User: My target is a 2Fe-2S ferredoxin-type domain-containing protein: MPTITAQGRTIDCESGANLRQVLLKNGIDLYNGGSTVINCRGIGTCGTCSVEIEGDVSEMDWREKARLSLPPHNPEKSRRLACQVRVLGDIRVTKHGGFWGQEDTVQWKPET
My starting design is an antibody Fv: VH: QVQLVQSGAEVKKPGASVKVSCKASGYTFDTYNINWVRQAPGQGLEWMGWIEPFNGKTDYAQKVQGRVTMTADTSTSTAYMDLRSLRSDDTAVYYCARENNSKDESGLDVWGQGTTVTVSS VL: DIVMTQTPLSLSVTPGQPASISCKSSQSPKYDFLVGLLYWYLQKPGQPPQLLIYELSKRFSGVPDRFSGSGSGTDFTLKISRVEAEDVGIYYCMQQWDTPDTFGQGTKVEIK

Co-folded model of the target and the binder:
């Protein structure tokens, strides 16, 4: 079973599991501030579920690439939309600051 | 294997309420959203709203806002749609549908069999 | 609300011949990538709707390759390269890029 390390937690999931769903069900603070309430429910259009991922995950599709190429996101940064990610192997997740997770500042790390 | 089974047909008078159930099986219920869609006789499909079962968050179509409540019971894997102050133009078949938001396949990928609600005086 | 207008509303097709269904939205989405939230459903006689096409042009599991979806801006098309008896029913487009989700009024396909 793949293992997700996020916000000081270690979470087992089934291969192919949707990252947004696994993180939210396990009490991980995936959204910052008001985006906890106002988001696209995992459709992939709002950009607020963005995280940085190390490890084996599904490749980006064109919709995820398109959203991450639009403001306030910077396509040069290695971000993923958690709602568009399938977990394929062990991963480590970092959440960044800002309403969308778009800033360089770190909100939480895999171990903390 | 994956299926949504809805409660049986209802006949109601104007002003009454109806509560339609939608029981899920064959998948982890709280990992997918449930949408409700209705179809008046001889008419097209009309979206009514959705619910995220794991947190109870909902959004409703404006036409039914204030008259509808969508709930989910994760312990029984069942979604409910409660429509109040029924009018004759609420006569329709009511469907629940599972919303898949994954990158590999998306959309309303599994539908219940439908529940006929007839509102007549 | 975005109005989805389908043409024709009814289509009678000789078996083996092509069919084409148009779906036009009253507004284009803010960004081009959002047209990927355009779906097609088929409702066969006496059955609930079933997902046919998602992400504008991708066939759902088990859908034959004679079905294809395309479009951009406000103009979307479902094509059936060779209509078969099992294709009879009412076809609906649906948009999900702007709340509320809205369906077209449906196109009834019959065999003559």
């Amino acid at each position: 079973m793949p293992t997700i390390t996020a916000q000081g937690r270690t979470i087992d999931c089934e291969s192919g599991a949707n990252l947004r769903q696994v993180l939210l069900k396990n009490g991980i603070d995936l959204y910052n501030g008001g985006s906890t309430v106002i988001n696209c429910r995992g459709i992939g259009t709002c950009g607020t579920c963005s995280v940085e991922i190390e490890g084996d995950v599904s490749e980006m599709d064109w919709r995820e690439k398109a959203r991450l190429s639009l403001p306030p996101h910077n396509p040069e940064k290695s971000r993923r939309l958690a709602c568009q990610v399938r977990v394929l192997g062990d991963i480590r997740v970092t959440k960044h600051g800002g309403f969308w997770g778009q800033e360089d500042t770190v909100q939480w790390k895999p171990e903390t | 294997q994956v299926q949504l089974v809805q409660s049986g047909a209802e006949v109601k008078k104007p002003g009454a309420s109806v509560k339609v159930s939608c029981k899920a099986s064959g998948y982890t219920f709280d990992t997918y959203n449930i949408n409700w869609v209705r179809q008046a006789p001889g008419q097209g499909l009309e979206w009514m709203g959705w619910i995220e079962p794991f947190n109870g968050k909902t959004d409703y179509a404006q036409k039914v806002q204030g008259r509808v409540t969508m709930t989910a019971d994760t312990s029984t894997s069942t979604a409910y749609m409660d429509l109040r102050s029924l009018r004759s133009d609420d006569t329709a078949v009511y469907y629940c549908a599972r919303e898949n938001n994954s990158k590999d396949e998306s959309g309303l990928d599994v539908w219940g069999q439908g529940t006929t609600v007839t509102v007549s005086s | 609300d975005i109005v989805m207008t389908q043409t024709p509303l009814s289509l009678s097709v000789t078996p083996g011949q092509p069919a084409s269904i148009s779906c036009k939205s009253s507004q284009s989405p803010k960004y081009d990538f959002l047209v990927g939230l355009l779906y097609w459903y088929l409702q066969k006689p006496g059955q609930p709707p079933q997902l046919l096409i998602y992400e504008l042009s991708k066939r759902f599991s088990g859908v034959p390759d004679r079905f294809s979806g395309s479009g951009s801006g406000t103009d979307f098309t479902l094509k059936i390269s060779r209509v078969e008896a099992e294709d009879v029913g009412i076809y609906y487009c649906m948009q999900q890029w702007d709340t509320p989700d809205t369906f077209g009024q449906g196109t009834k396909v019959e065999i003559k």
How does it sit on the target?

Advisor: All structures and outcomes here are computed, not measured. H: and L: mark the binder's heavy and light chains, each numbered sequentially, and unprefixed residues are the target's.

The target's Arg41 forms salt bridges with H:Glu99 and L:Asp101 and lies against H:Trp50 and H:Glu52. Further salt bridges join H:Glu52 to Arg20, H:Asp30 to Lys25 and H:Asp104 to Arg86. In the light chain, L:Phe33 rests on the helix carrying Trp62 and Arg63.

User: The first trial is H:p.Asp30Leu in CDR-H1, replacing the aspartate paired with Lys25. Is it likely to strengthen binding?

Advisor: No, it is predicted to weaken it. The variant has no reliable pose, though losing the charge opposite Lys25 is a plausible cause. The starting design remains the template, meaning the best design so far.

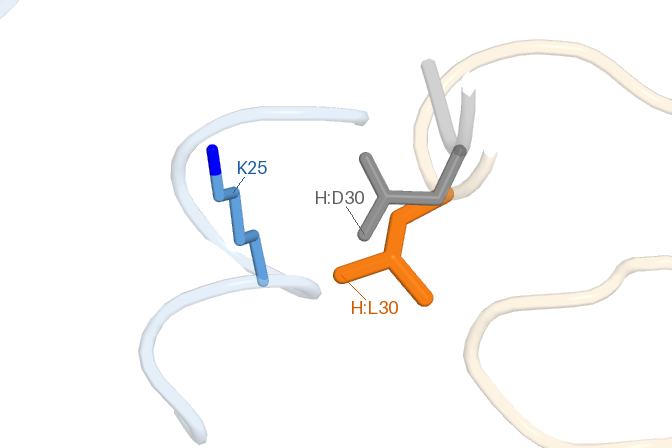
H:p.Asp30Leu beside Lys25, with the old side chain gray, the new one orange and target residues blue. The close-ups each come from a single predicted structure, whose polar contacts are dashed; the text follows the consensus of the predictions, so the two can differ.

User: H:Ser106 in CDR-H3 only grazes Arg63. Does H:p.Ser106Gly improve recognition of the target?

Advisor: No, predicted recognition is about the same, so the template stays. Glycine makes no lasting contact. The salt bridge to Arg86 passes from H:Asp104 to H:Glu105, suggesting that neighbouring acids can cover for each other.

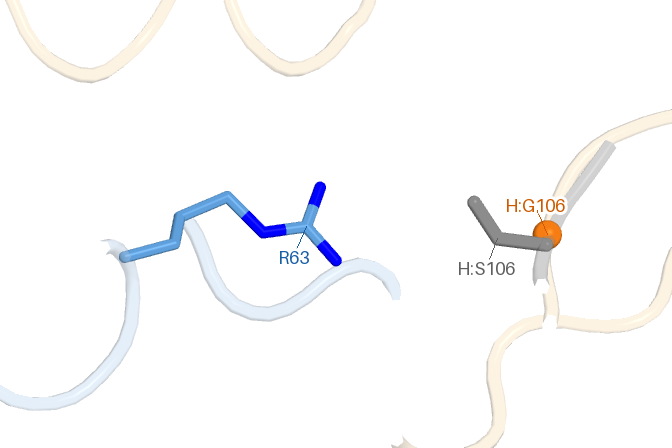
H:p.Ser106Gly with target Arg63.

User: H:Asp30 and H:Ser106 stay, then. L:Trp97 in CDR-L3 has no stable target contact. Is L:p.Trp97Gly affinity-enhancing, affinity-reducing or neutral?

Advisor: Affinity-enhancing in the predictions, and it becomes the template. Glycine has no stable contact either, while L:Leu37 shifts from Ile43 to Arg63. Removing bulk may let nearby loops settle, but the contacts do not clearly explain the gain.

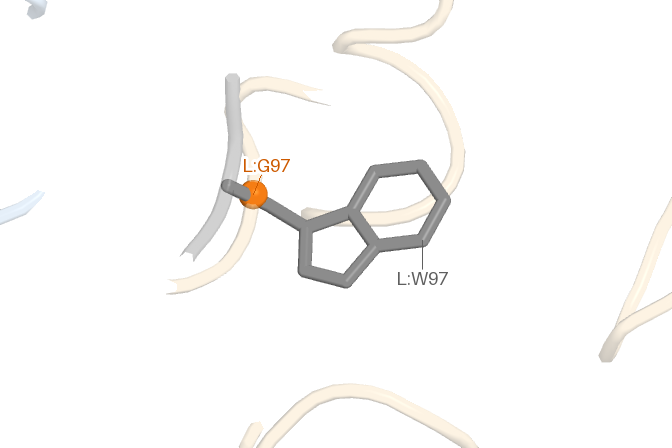
L:p.Trp97Gly, with no target residue near enough to draw.

User: L:Tyr31 in CDR-L1 leans on Leu70. What happens to binding with L:p.Tyr31Leu?

Advisor: It is predicted to fall sharply, so tyrosine stays. No dependable pose emerges. Since leucine is also hydrophobic, that property alone appears insufficient beside Leu70.

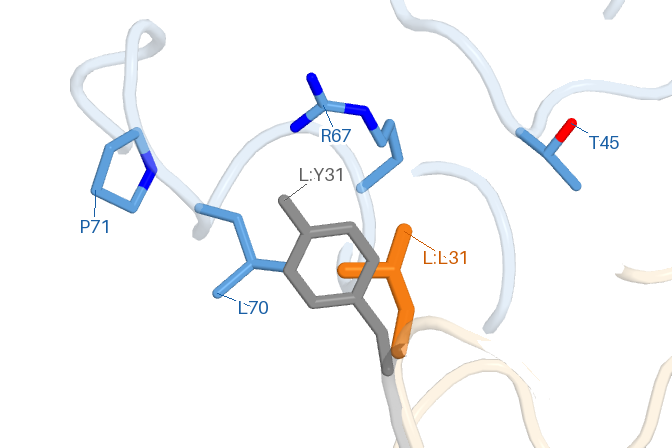
L:p.Tyr31Leu among target Thr45, Arg67, Leu70 and Pro71.

User: Returning to H:Asp30 and its salt bridge with Lys25, does H:p.Asp30Gln make the binder stick better?

Advisor: No, modelled binding is worse, and the template is unchanged. Glutamine only brushes Lys25, although H:Thr31 gains contact with Gln21. With both a polar and a nonpolar replacement faring worse, the negative charge probably matters.

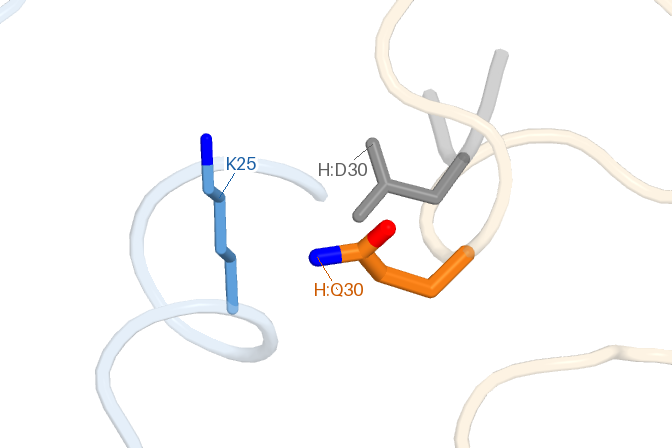
H:p.Asp30Gln with target Lys25.

User: In the template, H:Lys103 of CDR-H3 lies against Ser58. Is H:p.Lys103Pro likely to strengthen binding?

Advisor: Yes, that is the prediction, and the mutation is carried forward. Proline sits against Gln84, and a close approach between the like charges of L:Glu55 and Asp61 disappears in this model. Proline may stiffen the loop, and removing a positive charge near Arg86 may also help.

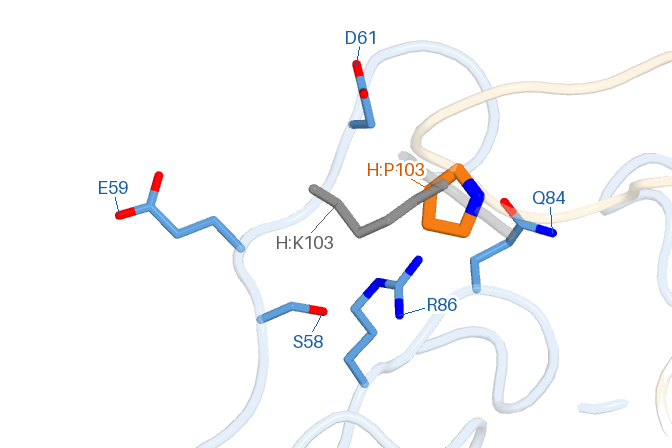
H:p.Lys103Pro with target Ser58, Asp61, Gln84 and Arg86.

User: This trial combines H:p.Glu52Tyr and H:p.Phe54Thr in CDR-H2 with L:p.Glu55Gln in CDR-L2. Does recognition improve?

Advisor: In the template, H:Glu52 pairs with Arg20 and touches Arg41, H:Phe54 covers Gln21, Leu24 and Lys25, and L:Glu55 hydrogen-bonds to Trp62 and pairs with Arg63. With all three replaced, predicted recognition is far worse, and the set is dropped. There is no trustworthy pose. Losing two acids and an aromatic ring could explain it, but no single mutation can be blamed.

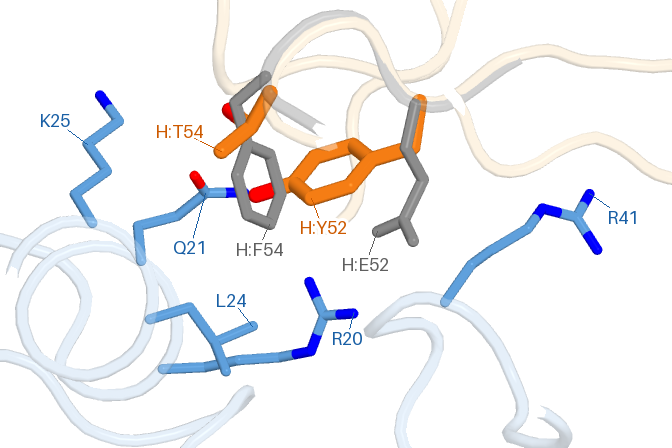
H:p.Phe54Thr and H:p.Glu52Tyr laid onto the earlier design's pose, with target Arg20, Gln21, Leu24, Lys25 and Arg41.

User: H:Thr31 in CDR-H1 scarcely reaches Gln21 and Lys25. How would you classify the effect of H:p.Thr31Asp on affinity?

Advisor: As enhancing, by prediction, so it joins the template. The new aspartate forms a salt bridge with Lys25. H:Asp30 gains packing against that lysine and a backbone hydrogen bond to Gln21, and H:Glu99 gains packing against Arg41. A second acid likely turns a marginal contact into a useful attraction.

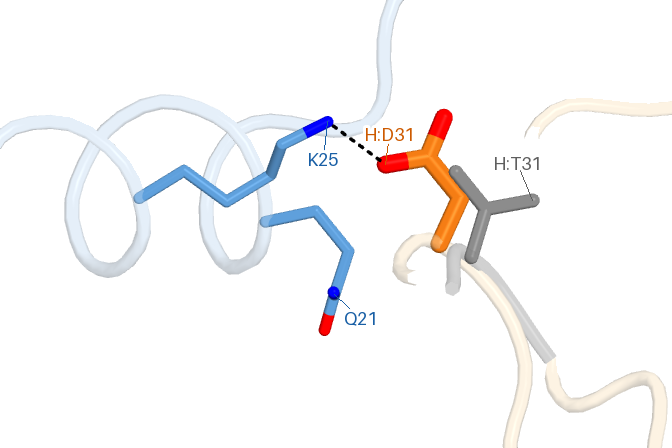
H:p.Thr31Asp with target Gln21 and Lys25.

User: What happens to binding with H:p.Glu52Tyr alone, replacing the glutamate that pairs with Arg20 and touches Arg41?

Advisor: It is expected to drop steeply, so glutamate stays. Tyrosine merely skims Arg20, Gln21 and Leu24, and the contacts just gained by H:Asp30 and H:Glu99 vanish. A bulky neutral ring seems a poor substitute for an acid beside two arginines.

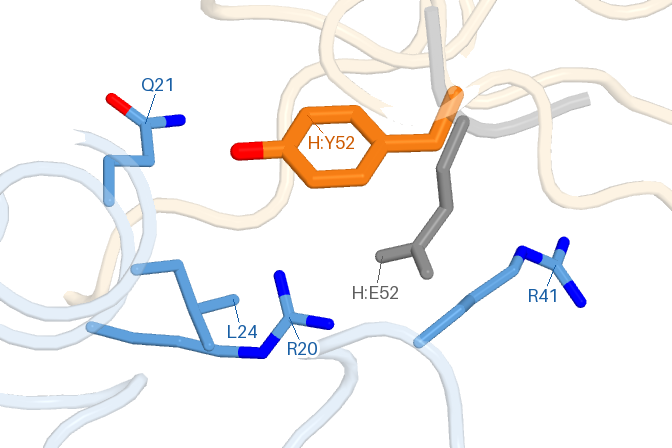
H:p.Glu52Tyr with target Arg20, Gln21, Leu24 and Arg41.

User: H:Ser102 in CDR-H3 hydrogen-bonds to Arg86 and, through its backbone, to Arg63. Does H:p.Ser102Tyr give a tighter hold?

Advisor: No, computed binding stays roughly level, and the template keeps serine. Tyrosine rests against Asn18 and Arg86, and H:Ser106 gains a hydrogen bond to Arg63, but H:Asp104 loses its salt bridge to Arg86. These changes may cancel.

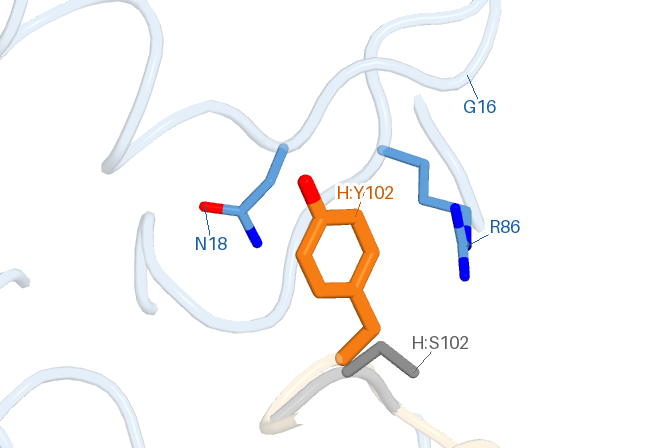
H:p.Ser102Tyr with target Gly16, Asn18 and Arg86.

User: H:Asn35 in CDR-H1 makes glancing contact with Arg41. Is H:p.Asn35Gly likely to strengthen binding?

Advisor: No, it is predicted to be neutral and is not kept. Glycine makes no persistent contact, so the asparagine's light touch probably contributes little.

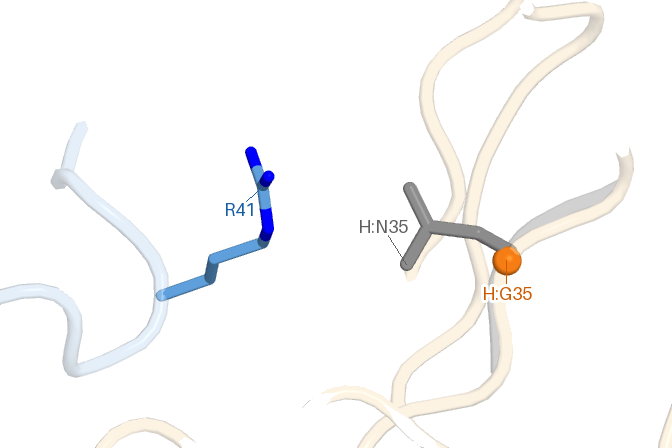
H:p.Asn35Gly with target Arg41.

User: H:Asn101 in CDR-H3 lies on Gly42 and Ile43, hydrogen-bonding to the Arg41 backbone and, through its own backbone, to Gln84. Does H:p.Asn101Thr improve recognition?

Advisor: No, modelled recognition is essentially unaffected, and asparagine stays. Threonine retains the packing and the Gln84 bond, bonds to the backbone of Gly42 instead of Arg41, and adds a backbone bond to Arg63. Either small polar residue seems to fit.

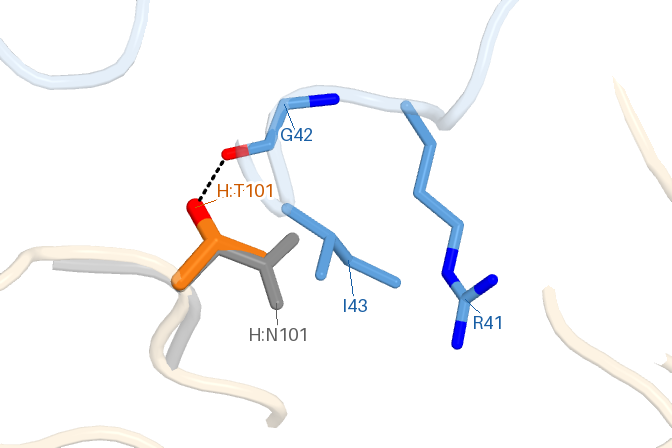
H:p.Asn101Thr with target Arg41, Gly42 and Ile43.

User: Consider H:p.Trp50Tyr, H:p.Ser102Tyr and L:p.Gln96His together. H:Trp50 in CDR-H2 contacts Arg41, H:Ser102 bonds to Arg63 and Arg86, and L:Gln96 in CDR-L3 touches Ile43. Is the combination enhancing, reducing or neutral?

Advisor: It is predicted to enhance affinity, and all three enter the template. H:Tyr50 and L:His96 keep their predecessors' partners, while H:Tyr102 meets Asn18 and retains the backbone bond to Arg63. New hydrogen bonds link H:Lys57 to Asn39 and the H:Asn101 backbone to Arg63, perhaps reflecting a closer overall fit. H:p.Ser102Tyr is neutral alone, so the gain presumably needs at least one of the others.

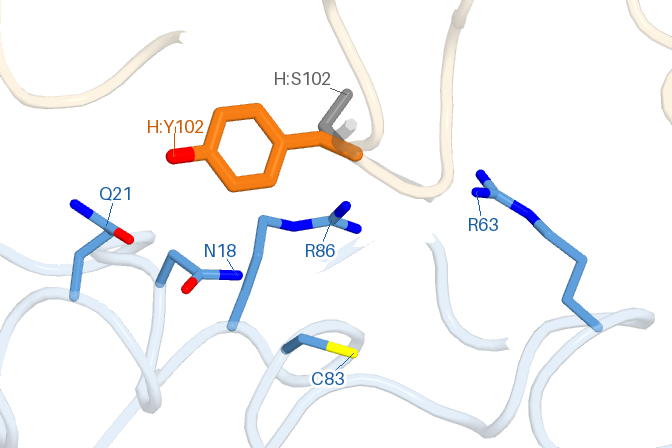
H:p.Ser102Tyr with target Asn18, Gln21, Arg63, Cys83 and Arg86.

User: H:Asp31 pairs with Lys25, H:Phe54 touches Leu24 and L:Tyr31 touches Leu70. What happens to binding with H:p.Asp31Asn, H:p.Phe54Trp and L:p.Tyr31Pro combined?

Advisor: Predicted binding goes down, and the template stands. H:Trp54 and L:Pro31 still reach their leucines, but H:Asn31 offers Lys25 a hydrogen bond in place of a salt bridge, and L:Thr99 loses a hydrogen bond to Arg41. The lost charge may contribute, though this trial cannot separate the mutations.

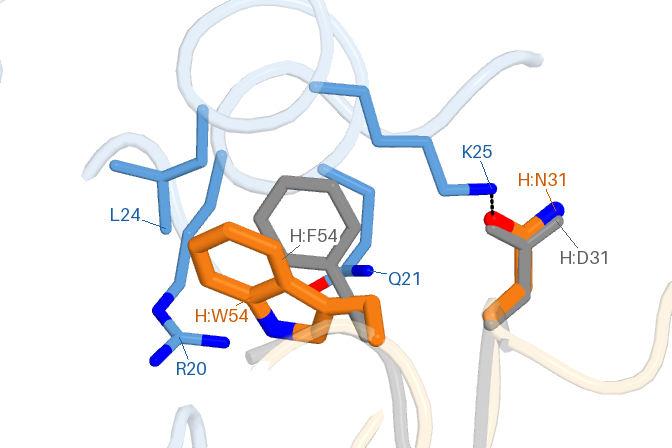
H:p.Phe54Trp and H:p.Asp31Asn with target Arg20, Gln21, Leu24 and Lys25.

User: L:Leu34 in CDR-L1 rests on Thr45. Does L:p.Leu34Ile make the binder stick better?

Advisor: No, expected binding stays about where it is, and leucine remains. Isoleucine only grazes Thr45, suggesting that close packing here is not critical.

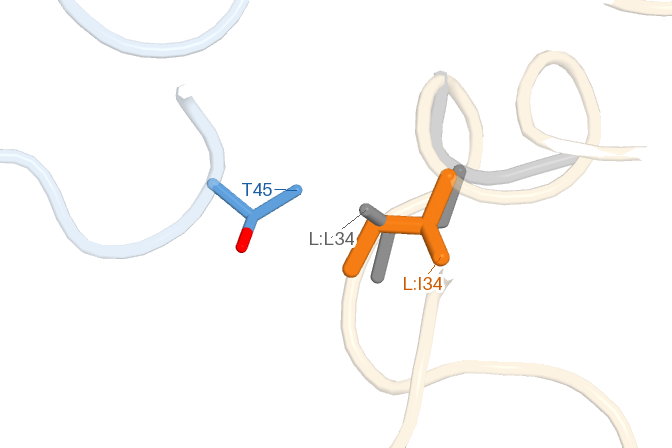
L:p.Leu34Ile with target Thr45.

User: H:Glu99 in CDR-H3 forms a salt bridge with Arg41. Is H:p.Glu99Tyr likely to strengthen binding?

Advisor: No, it is predicted to weaken it greatly, so glutamate is kept. Tyrosine lies against Ile43 instead, while H:Glu52 loses its packing with Arg41 and H:Asn101 its packing with Ile43. New contacts from H:Tyr102 and L:Phe33 apparently cannot make up for the missing charge pair and its disturbed surroundings.

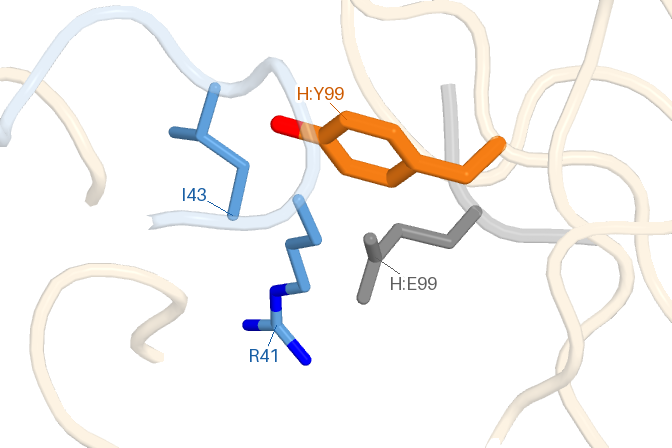
H:p.Glu99Tyr with target Arg41 and Ile43.

User: Which design is best overall?

Advisor: The one carrying H:p.Thr31Asp, H:p.Trp50Tyr, H:p.Ser102Tyr, H:p.Lys103Pro, L:p.Gln96His and L:p.Trp97Gly, which is predicted to bind far better than the starting design.

Its sequence is: VH: QVQLVQSGAEVKKPGASVKVSCKASGYTFDDYNINWVRQAPGQGLEWMGYIEPFNGKTDYAQKVQGRVTMTADTSTSTAYMDLRSLRSDDTAVYYCARENNYPDESGLDVWGQGTTVTVSS VL: DIVMTQTPLSLSVTPGQPASISCKSSQSPKYDFLVGLLYWYLQKPGQPPQLLIYELSKRFSGVPDRFSGSGSGTDFTLKISRVEAEDVGIYYCMQHGDTPDTFGQGTKVEIK

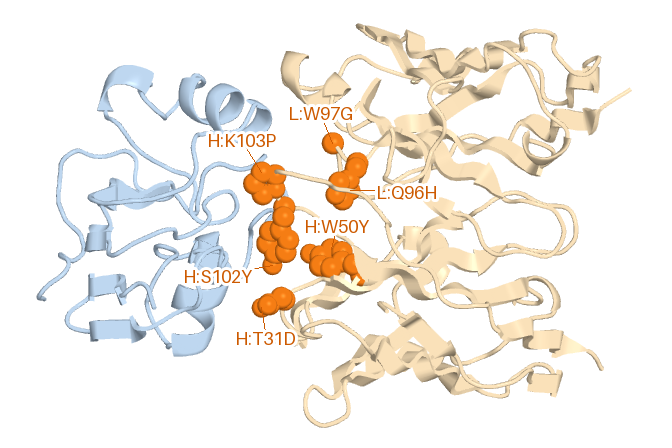
The final complex, with the target pale blue, the binder pale orange and side chains that differ from the start as orange spheres.

User: What does this target want from a binder?

Advisor: The predictions chiefly favor acids facing its basic residues: H:Glu99 at Arg41, H:Glu52 at Arg20, and H:Asp30 and H:Asp31 at Lys25. They also favor tyrosine over leucine at L:31 beside Leu70, proline over lysine at H:103, and glycine over tryptophan at L:97. H:Tyr50, H:Tyr102 and L:His96 are favored as a group.

L:Phe33 and H:Phe54 supply aromatic packing and L:Asp101 another salt bridge to Arg41, though no trial isolates their value. H:35, H:101, H:106 and L:34 tolerate the small or similar replacements tried, without gain.

The predictions argue against removing the charge at H:30, putting leucine at L:31, and trading the arginine-facing glutamates at H:52 or H:99 for a bulky neutral residue such as tyrosine.